User: The target is a carrier domain-containing protein from Streptomycetaceae: MSPVQSILRSALTAKFEVPGSAIVPEASLESLGLDSLSLAELALILQEELGVKVEEHETAGSTTVGELSRVLLAKCATATAGAQ
The starting binder is a nanobody: QVKLQESGGGLVQPGGSLRLSCASSVPVFGINFMGWYRQAPGKQRELVAGITRGGFTDYADSVKGRFTISRDDAKNTVFLQMNSLTTEDTAVYYCNAFIREGRRGVDYWGQGTQVTVSS

Predicted structure:
Amino acid sequence: MSPVQSILRSALTAKFEVPGSAIVPEASLESLGLDSLSLAELALILQEELGVKVEEHETAGSTTVGELSRVLLAKCATATAGAQ
Amino acid sequence: QVKLQESGGGLVQPGGSLRLSCASSVPVFGINFMGWYRQAPGKQRELVAGITRGGFTDYADSVKGRFTISRDDAKNTVFLQMNSLTTEDTAVYYCNAFIREGRRGVDYWGQGTQVTVSS
């Protein structure tokens, strides 16, 4: 729903061809089919799209979509929808 | 302050098409994410389509294959091509821009444009 979450979802679906229905908060990145190279690529994409530093452990295979989303939201210190 | 102006809404019959435009007061190239949201009466606002600065797109399941988001950097505009419209697509459509401003992310919203699909 948030733009940060949408960016993560877009990267997974568009770059890594993850089915959108599989992208749920409980899913680990490895369960989505990402190997070690893909995890490194994901981190770089997120850094470029969001302008934040993404640490290696933050995109580990065992990291869930929900955990990664929370990390990215915190790094962006985002104002939620409706803040003006 | 970023200003977003939607246009292209209107009344259309089921099966018809519309193209929404969202003009930005700042270069869209520098905007981290632009999205189209919609809100029908009595419902929550939902993301319909989004495009990242790097060009990655995503769509709500209900519009996938029918709607296409695109970005024109030279015109500072994001478009939503809506095909095969149904009455379930009737809503106010809002343009959103998410921008990292220093250490913060900030959402900007347009005023919305009405899309009505009616036989």
Where does it sit?

Model: Its modelled site spans the target's N-terminal helix, the helix ending at E49 and L50, and the stretch from C76 to A81. Numbering is sequential along each chain, with no antibody scheme. All structures and binding changes here are computed predictions, not measurements.

User: If the R53M+D58F variant were made, would it lose grip on the target?

Model: Yes, its predicted grip loosens, and no reliable pose emerges. In CDR2, binder R53 hydrogen bonds to target E49 and the backbone of E48, while binder D58 forms a salt bridge with target R9. Phenylalanine cannot pair with that charge, but either substitution could be responsible.

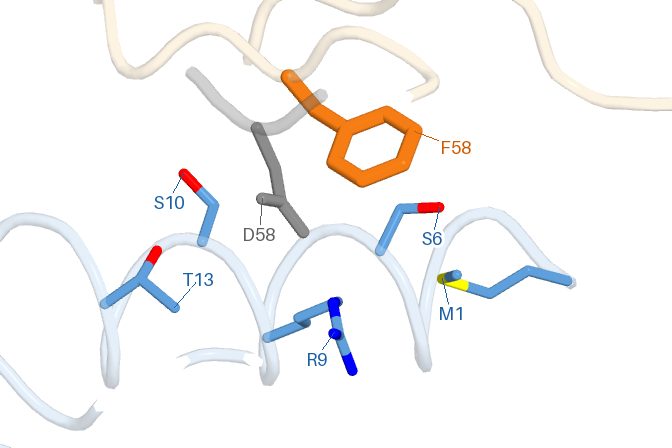
D58F beside target S6, R9 and S10, with the old side chain gray, the new one orange and target residues blue. Here and below, any dashes link polar atoms that lie close in one sampled model; some don't hold up in repeat predictions, and the text doesn't count them.

User: Is D58S likely to make the binder stickier?

Model: No, likely less sticky, and the model cannot place it with confidence. Serine is polar but short and uncharged, which suggests that the salt bridge to target R9 matters.

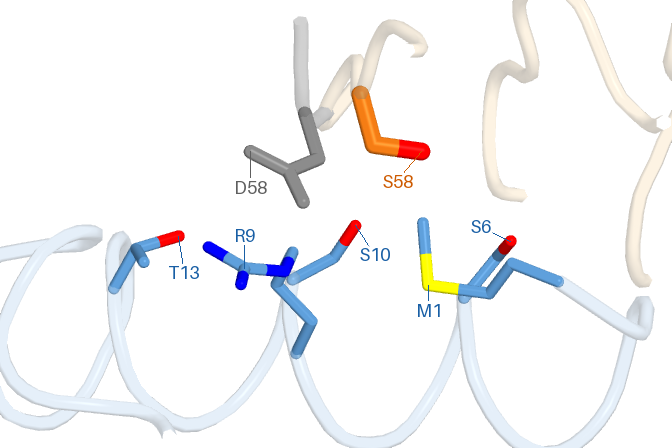
D58S with target S6, R9 and S10.

User: Does R53K+D107T help or hurt?

Model: It is predicted to hurt, leaving the pose uncertain. Lysine keeps the charge at binder position 53, while threonine removes one from CDR3, where D107 rests against target P3. This round cannot separate their effects.

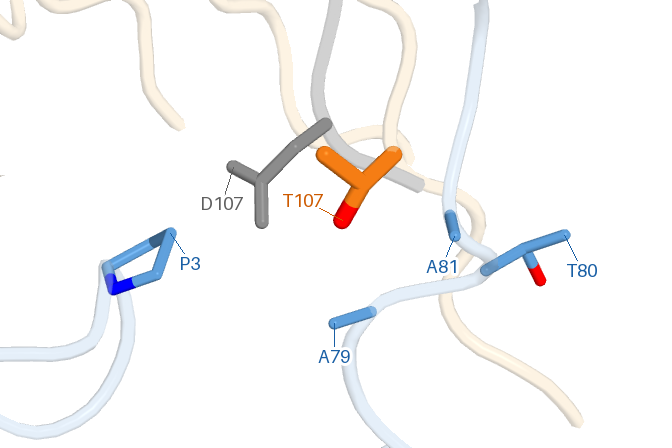
D107T with target P3 and A79 to A81.

User: Does R100N improve binding?

Model: Yes, by a large predicted margin, and it becomes the best design so far. Like the arginine, this CDR3 asparagine hydrogen bonds to the backbone of target L50 and lies against C76, so the contacts don't explain the gain. A shorter side chain may make the same bond while giving up less freedom.

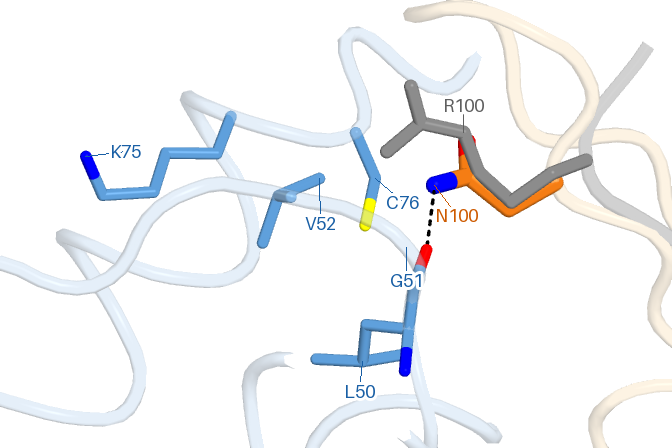
R100N with target L50, G51 and C76.

User: With R100N carried forward, is F98W+D107E likely to strengthen binding?

Model: Yes, likely, and both join the best design so far. Binder F98 touches target P3, V4 and C76. The larger tryptophan also reaches I7 and L50, and offers a hydrogen bond to T78 that phenylalanine cannot. Where binder D107 grazes target P3, E107 settles against it and pairs backbone to backbone with A79 and A81.

Nearby, binder G105 gains backbone bonds to target A77 and A79, and binder N100 trades its contact with target C76 for a bond to the G51 backbone. CDR3 seems to fit more snugly, though the credit belongs to the pair for now.

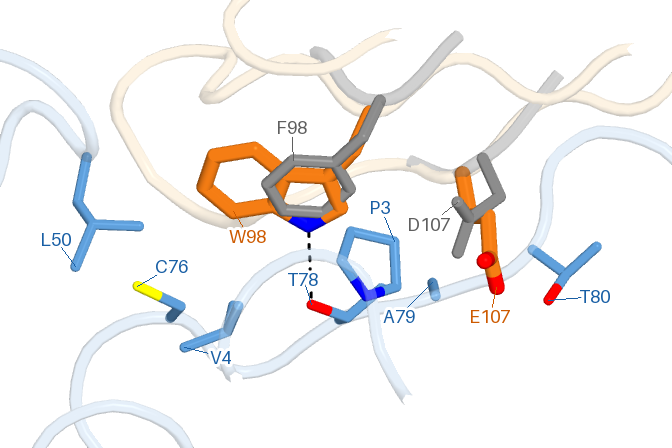
F98W+D107E with target P3, V4, L50, C76, T78 and A79.

User: Would an N32Q+Y108L variant lose grip?

Model: Yes, its predicted grip loosens sharply, with no dependable pose. In CDR1, binder N32 hydrogen bonds to the backbone of target E49, and in CDR3, Y108 leans on target A81. Glutamine may be too long for that bond, or leucine a poor replacement for the ring.

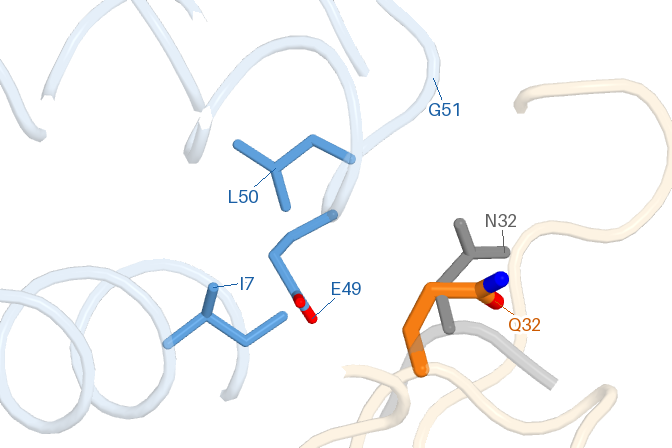
N32Q with target E49, L50 and G51.

User: Is G105A likely to make it stickier?

Model: No, likely far less sticky, and the model finds no convincing placement. Binder G105 makes backbone hydrogen bonds with target C76, A77 and A79. Such a close approach may leave no room for a methyl group, or may need a bend that only glycine adopts easily.

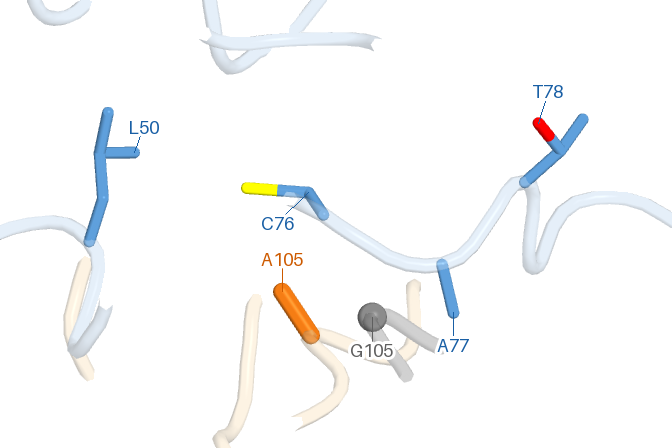
G105A with target C76, A77 and T78.

User: Does T52S+W98F help or hurt?

Model: Neither, in the prediction, so it is not kept. In CDR2, serine preserves T52's hydrogen bond to target E49 but, lacking the methyl, loses touch with I7. Binder F98 gives up target I7, L50 and T78, and some neighboring CDR3 bonds go too. Binder D58 gains a bond to target S6, but it is unclear why so many losses cost so little.

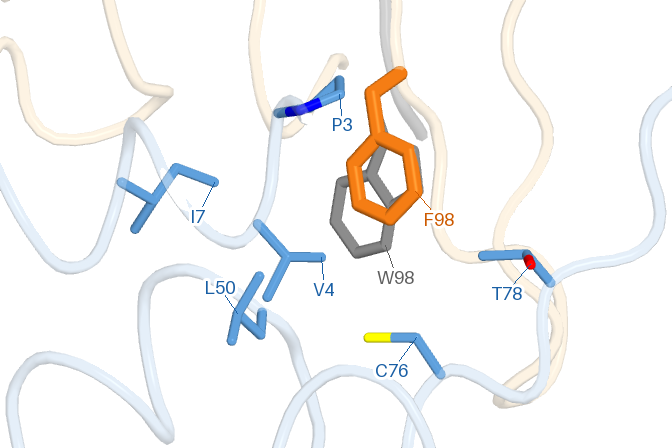
W98F with target P3, V4, I7, L50, C76 and T78.

User: Does N32L+N100I improve binding?

Model: No, predicted binding is much worse, with no trustworthy pose. Both binder asparagines bond to the target backbone, N32 at E49 and N100 at L50 and G51. Hydrocarbon side chains cannot hydrogen bond, so either substitution might leave that backbone without a partner.

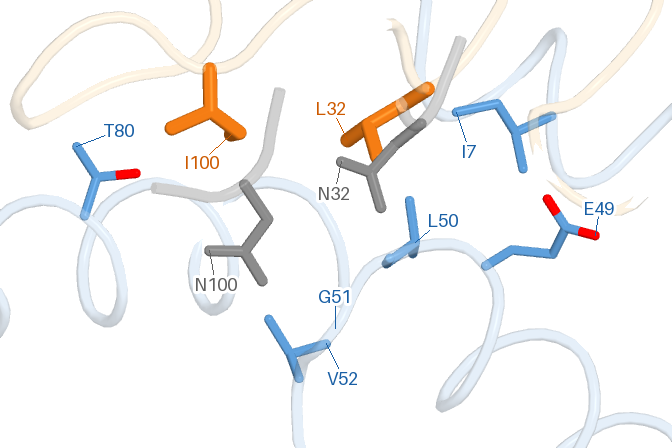
N32L+N100I with target E49, L50 and G51.

User: Is R53K alone likely to strengthen binding?

Model: No, it is probably neutral, and is set aside. Binder position 53 now bonds to target E49 through its own backbone, which lysine does equally well. Binder K64 comes near the like-charged target R9, with no evident net cost.

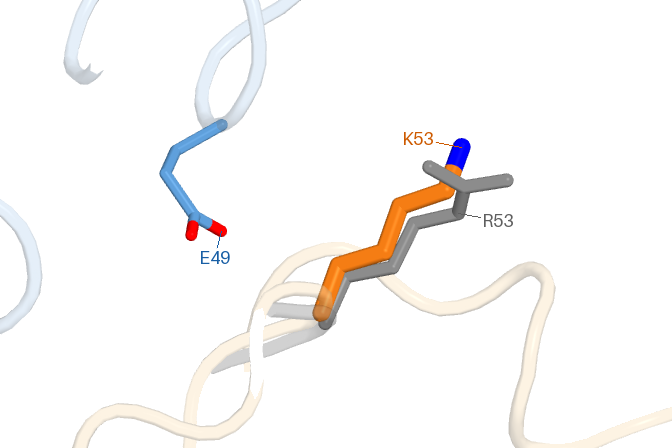
R53K with target E49.

User: Would the binder lose grip with just N32L?

Model: Yes, the predicted loss is large and the pose unresolved. This substitution alone could account for the N32L+N100I result. Leucine is close to asparagine in size, so the likely cause is the missing amide that bonds to the backbone of target E49.

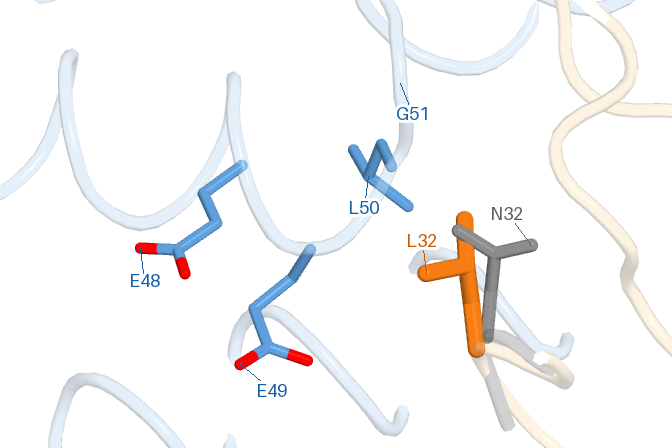
N32L with target E48 to G51.

User: Is R53P+W98Y likely to make it stickier?

Model: No, likely much less sticky, with no settled pose. Proline lacks a backbone NH and may disrupt binder position 53's bond to target E49. Tyrosine may not fill W98's space among target V4, I7 and L50. Either could be to blame.

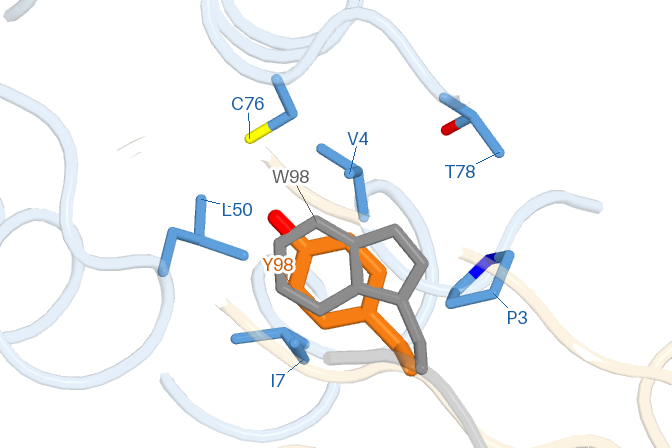
W98Y with target V4, I7, L50 and T78.

User: Does F33S+T57S help or hurt?

Model: It is predicted to hurt badly, and the binder shifts to a different pose. In CDR1, F33 covers target P3, S6 and I7, whereas S33 ends up bonding to target S21 and touching A22. Binder position 57 goes from brushing target S10, T13 and A14 to brushing V24. Losing the aromatic ring seems the likelier cause, but it isn't isolated.

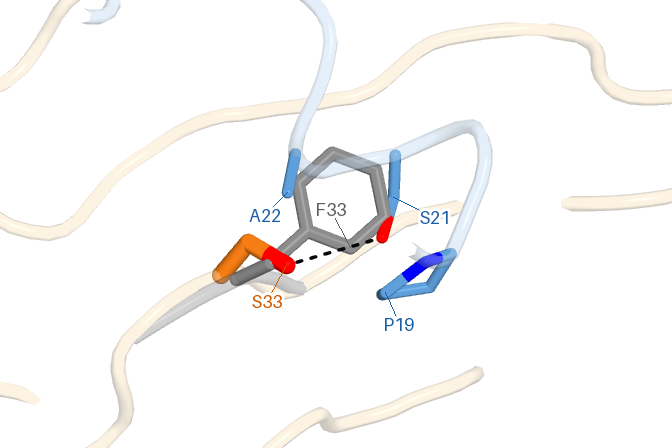
F33S with target P19, S21 and A22, the old binder overlaid on the new pose.

User: Does E107F+Y108R improve binding?

Model: No, it makes predicted binding far worse, and no firm pose results. Binder E107 touches target P3 and pairs with the backbone of A79 and A81, while binder Y108 contacts A81. A bulky ring or a new positive charge could disturb that pairing.

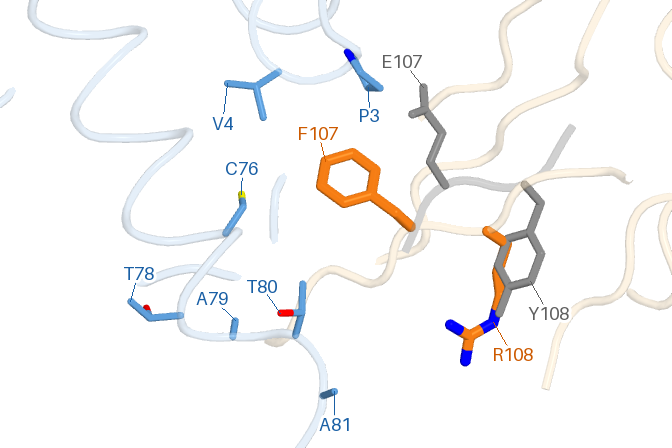
E107F+Y108R with target P3 and A79 to A81.

User: Is D58F by itself likely to strengthen binding?

Model: No, it probably weakens it. The ring rests on target M1 and R9, but the salt bridge and the S10 contact vanish, as does binder G105's bond to target A77. Together with D58S, this suggests that neither a small polar group nor a large hydrophobic one replaces the negative charge.

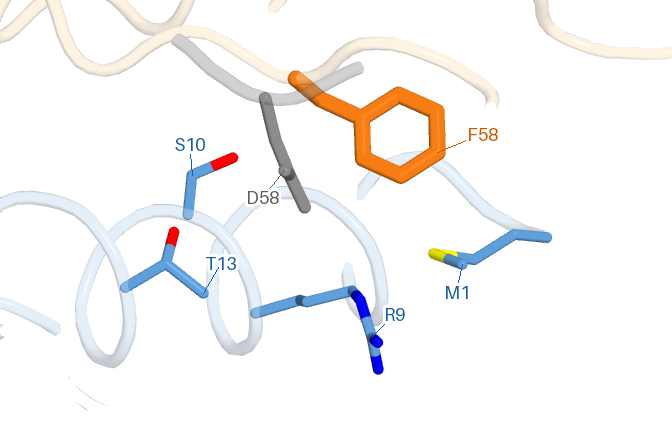
D58F with target M1, R9 and S10.

User: Would the binder lose grip with W98F alone?

Model: Yes, its predicted grip loosens. Phenylalanine keeps target P3, V4 and C76 but loses I7, L50 and the T78 bond. Binder N100 and G105 lose their bonds to target G51 and A77, respectively, although binder R53 gains one to the target's E48 backbone. So tryptophan appears to contribute in its own right, and T52S may offset its loss in the earlier pair.

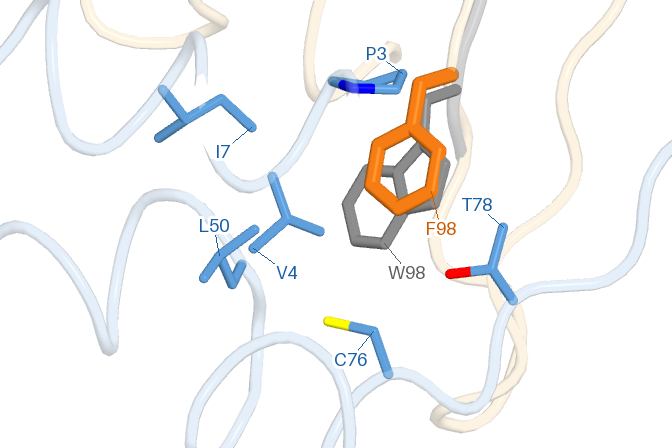
W98F with target V4, I7, L50, C76 and T78.

User: Is R53K+T57L likely to make it stickier?

Model: Yes, likely stickier, and this becomes the best design so far. Binder K53 keeps the backbone bond to target E49, and L57, like the threonine, only skims target S10 and T13. Binder D58 swaps its contact with target S10 for a bond to S6, and binder R104 meets target A77 as G105's bond there disappears. Since R53K alone is neutral, T57L or the combination is probably responsible, though the contacts don't show how.

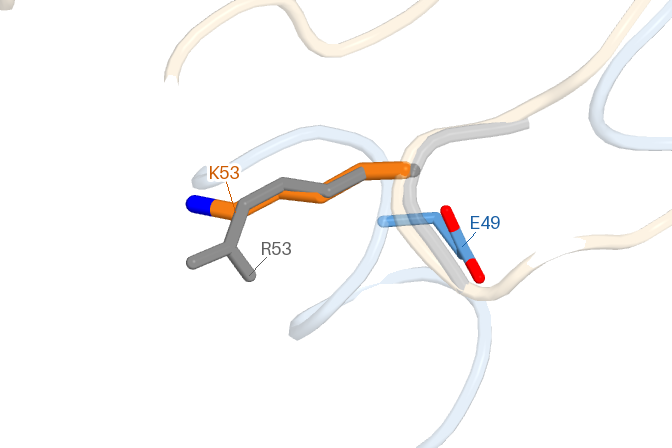
R53K with target E49.

User: On that design, does F33L+Y108D help or hurt?

Model: It is predicted to hurt a great deal. Binder L33 keeps target P3 and I7 but loses S6, and D108 has no lasting contact where tyrosine meets target A81. Binder Y37, D58 and W98 lose their hydrogen bonds to target M1, S6 and T78, respectively, while binder N100 regains target C76. Removing both rings seems to unsettle the wider interface, but their shares are unknown.

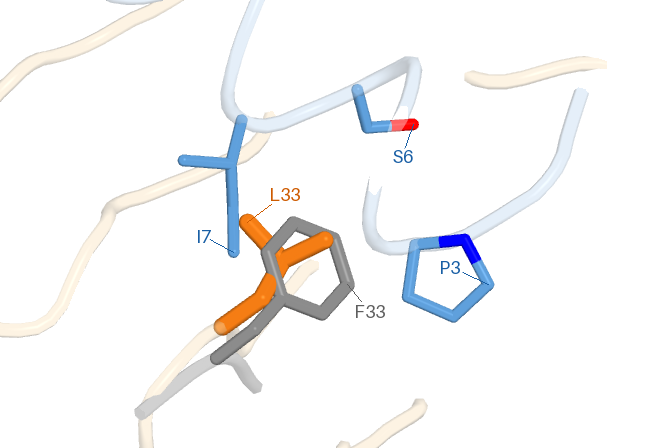
F33L with target P3, S6 and I7.

User: Which design is best overall?

Model: The one carrying R53K+T57L+F98W+R100N+D107E, which has a confidently modelled interface and is predicted to bind far better than the start: QVKLQESGGGLVQPGGSLRLSCASSVPVFGINFMGWYRQAPGKQRELVAGITKGGFLDYADSVKGRFTISRDDAKNTVFLQMNSLTTEDTAVYYCNAWINEGRRGVEYWGQGTQVTVSS

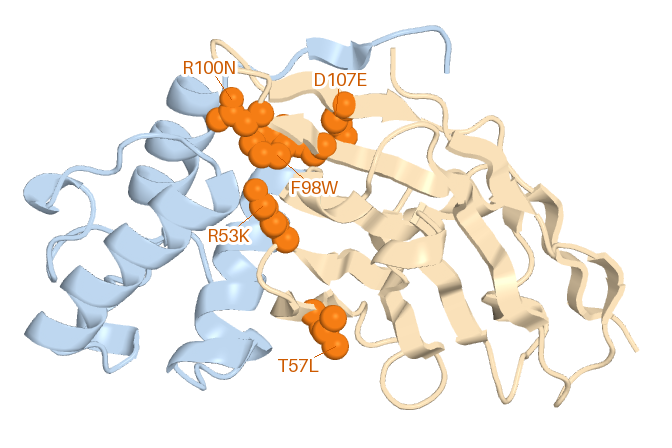
The whole final complex, with the target pale blue, the binder pale orange and side chains that differ from the start as orange spheres.

User: What does this target want from a binder?

Model: The predictions favor tryptophan at binder position 98, filling the hydrophobic patch around target P3, V4, I7 and L50 and bonding to T78. They favor asparagines at binder positions 32 and 100 for the target backbone from E49 to G51, and aspartate at 58 opposite target R9. Glycine at binder position 105, alongside E107, lets CDR3 pair with the target backbone from C76 to A81.

Binder position 53 accepts arginine or lysine, and 52 appears to accept threonine or serine, each bonding to target E49. The rings of binder F33 and Y108 look worth keeping, though they are only changed in pairs. Binder F56 has broad contact with both target helices but is untested.

The predictions argue against a hydrophobic residue at binder position 32, a side chain at 105, losing the charge at 58 and shrinking the ring at 98 on its own. Proline at 53 is also suspect.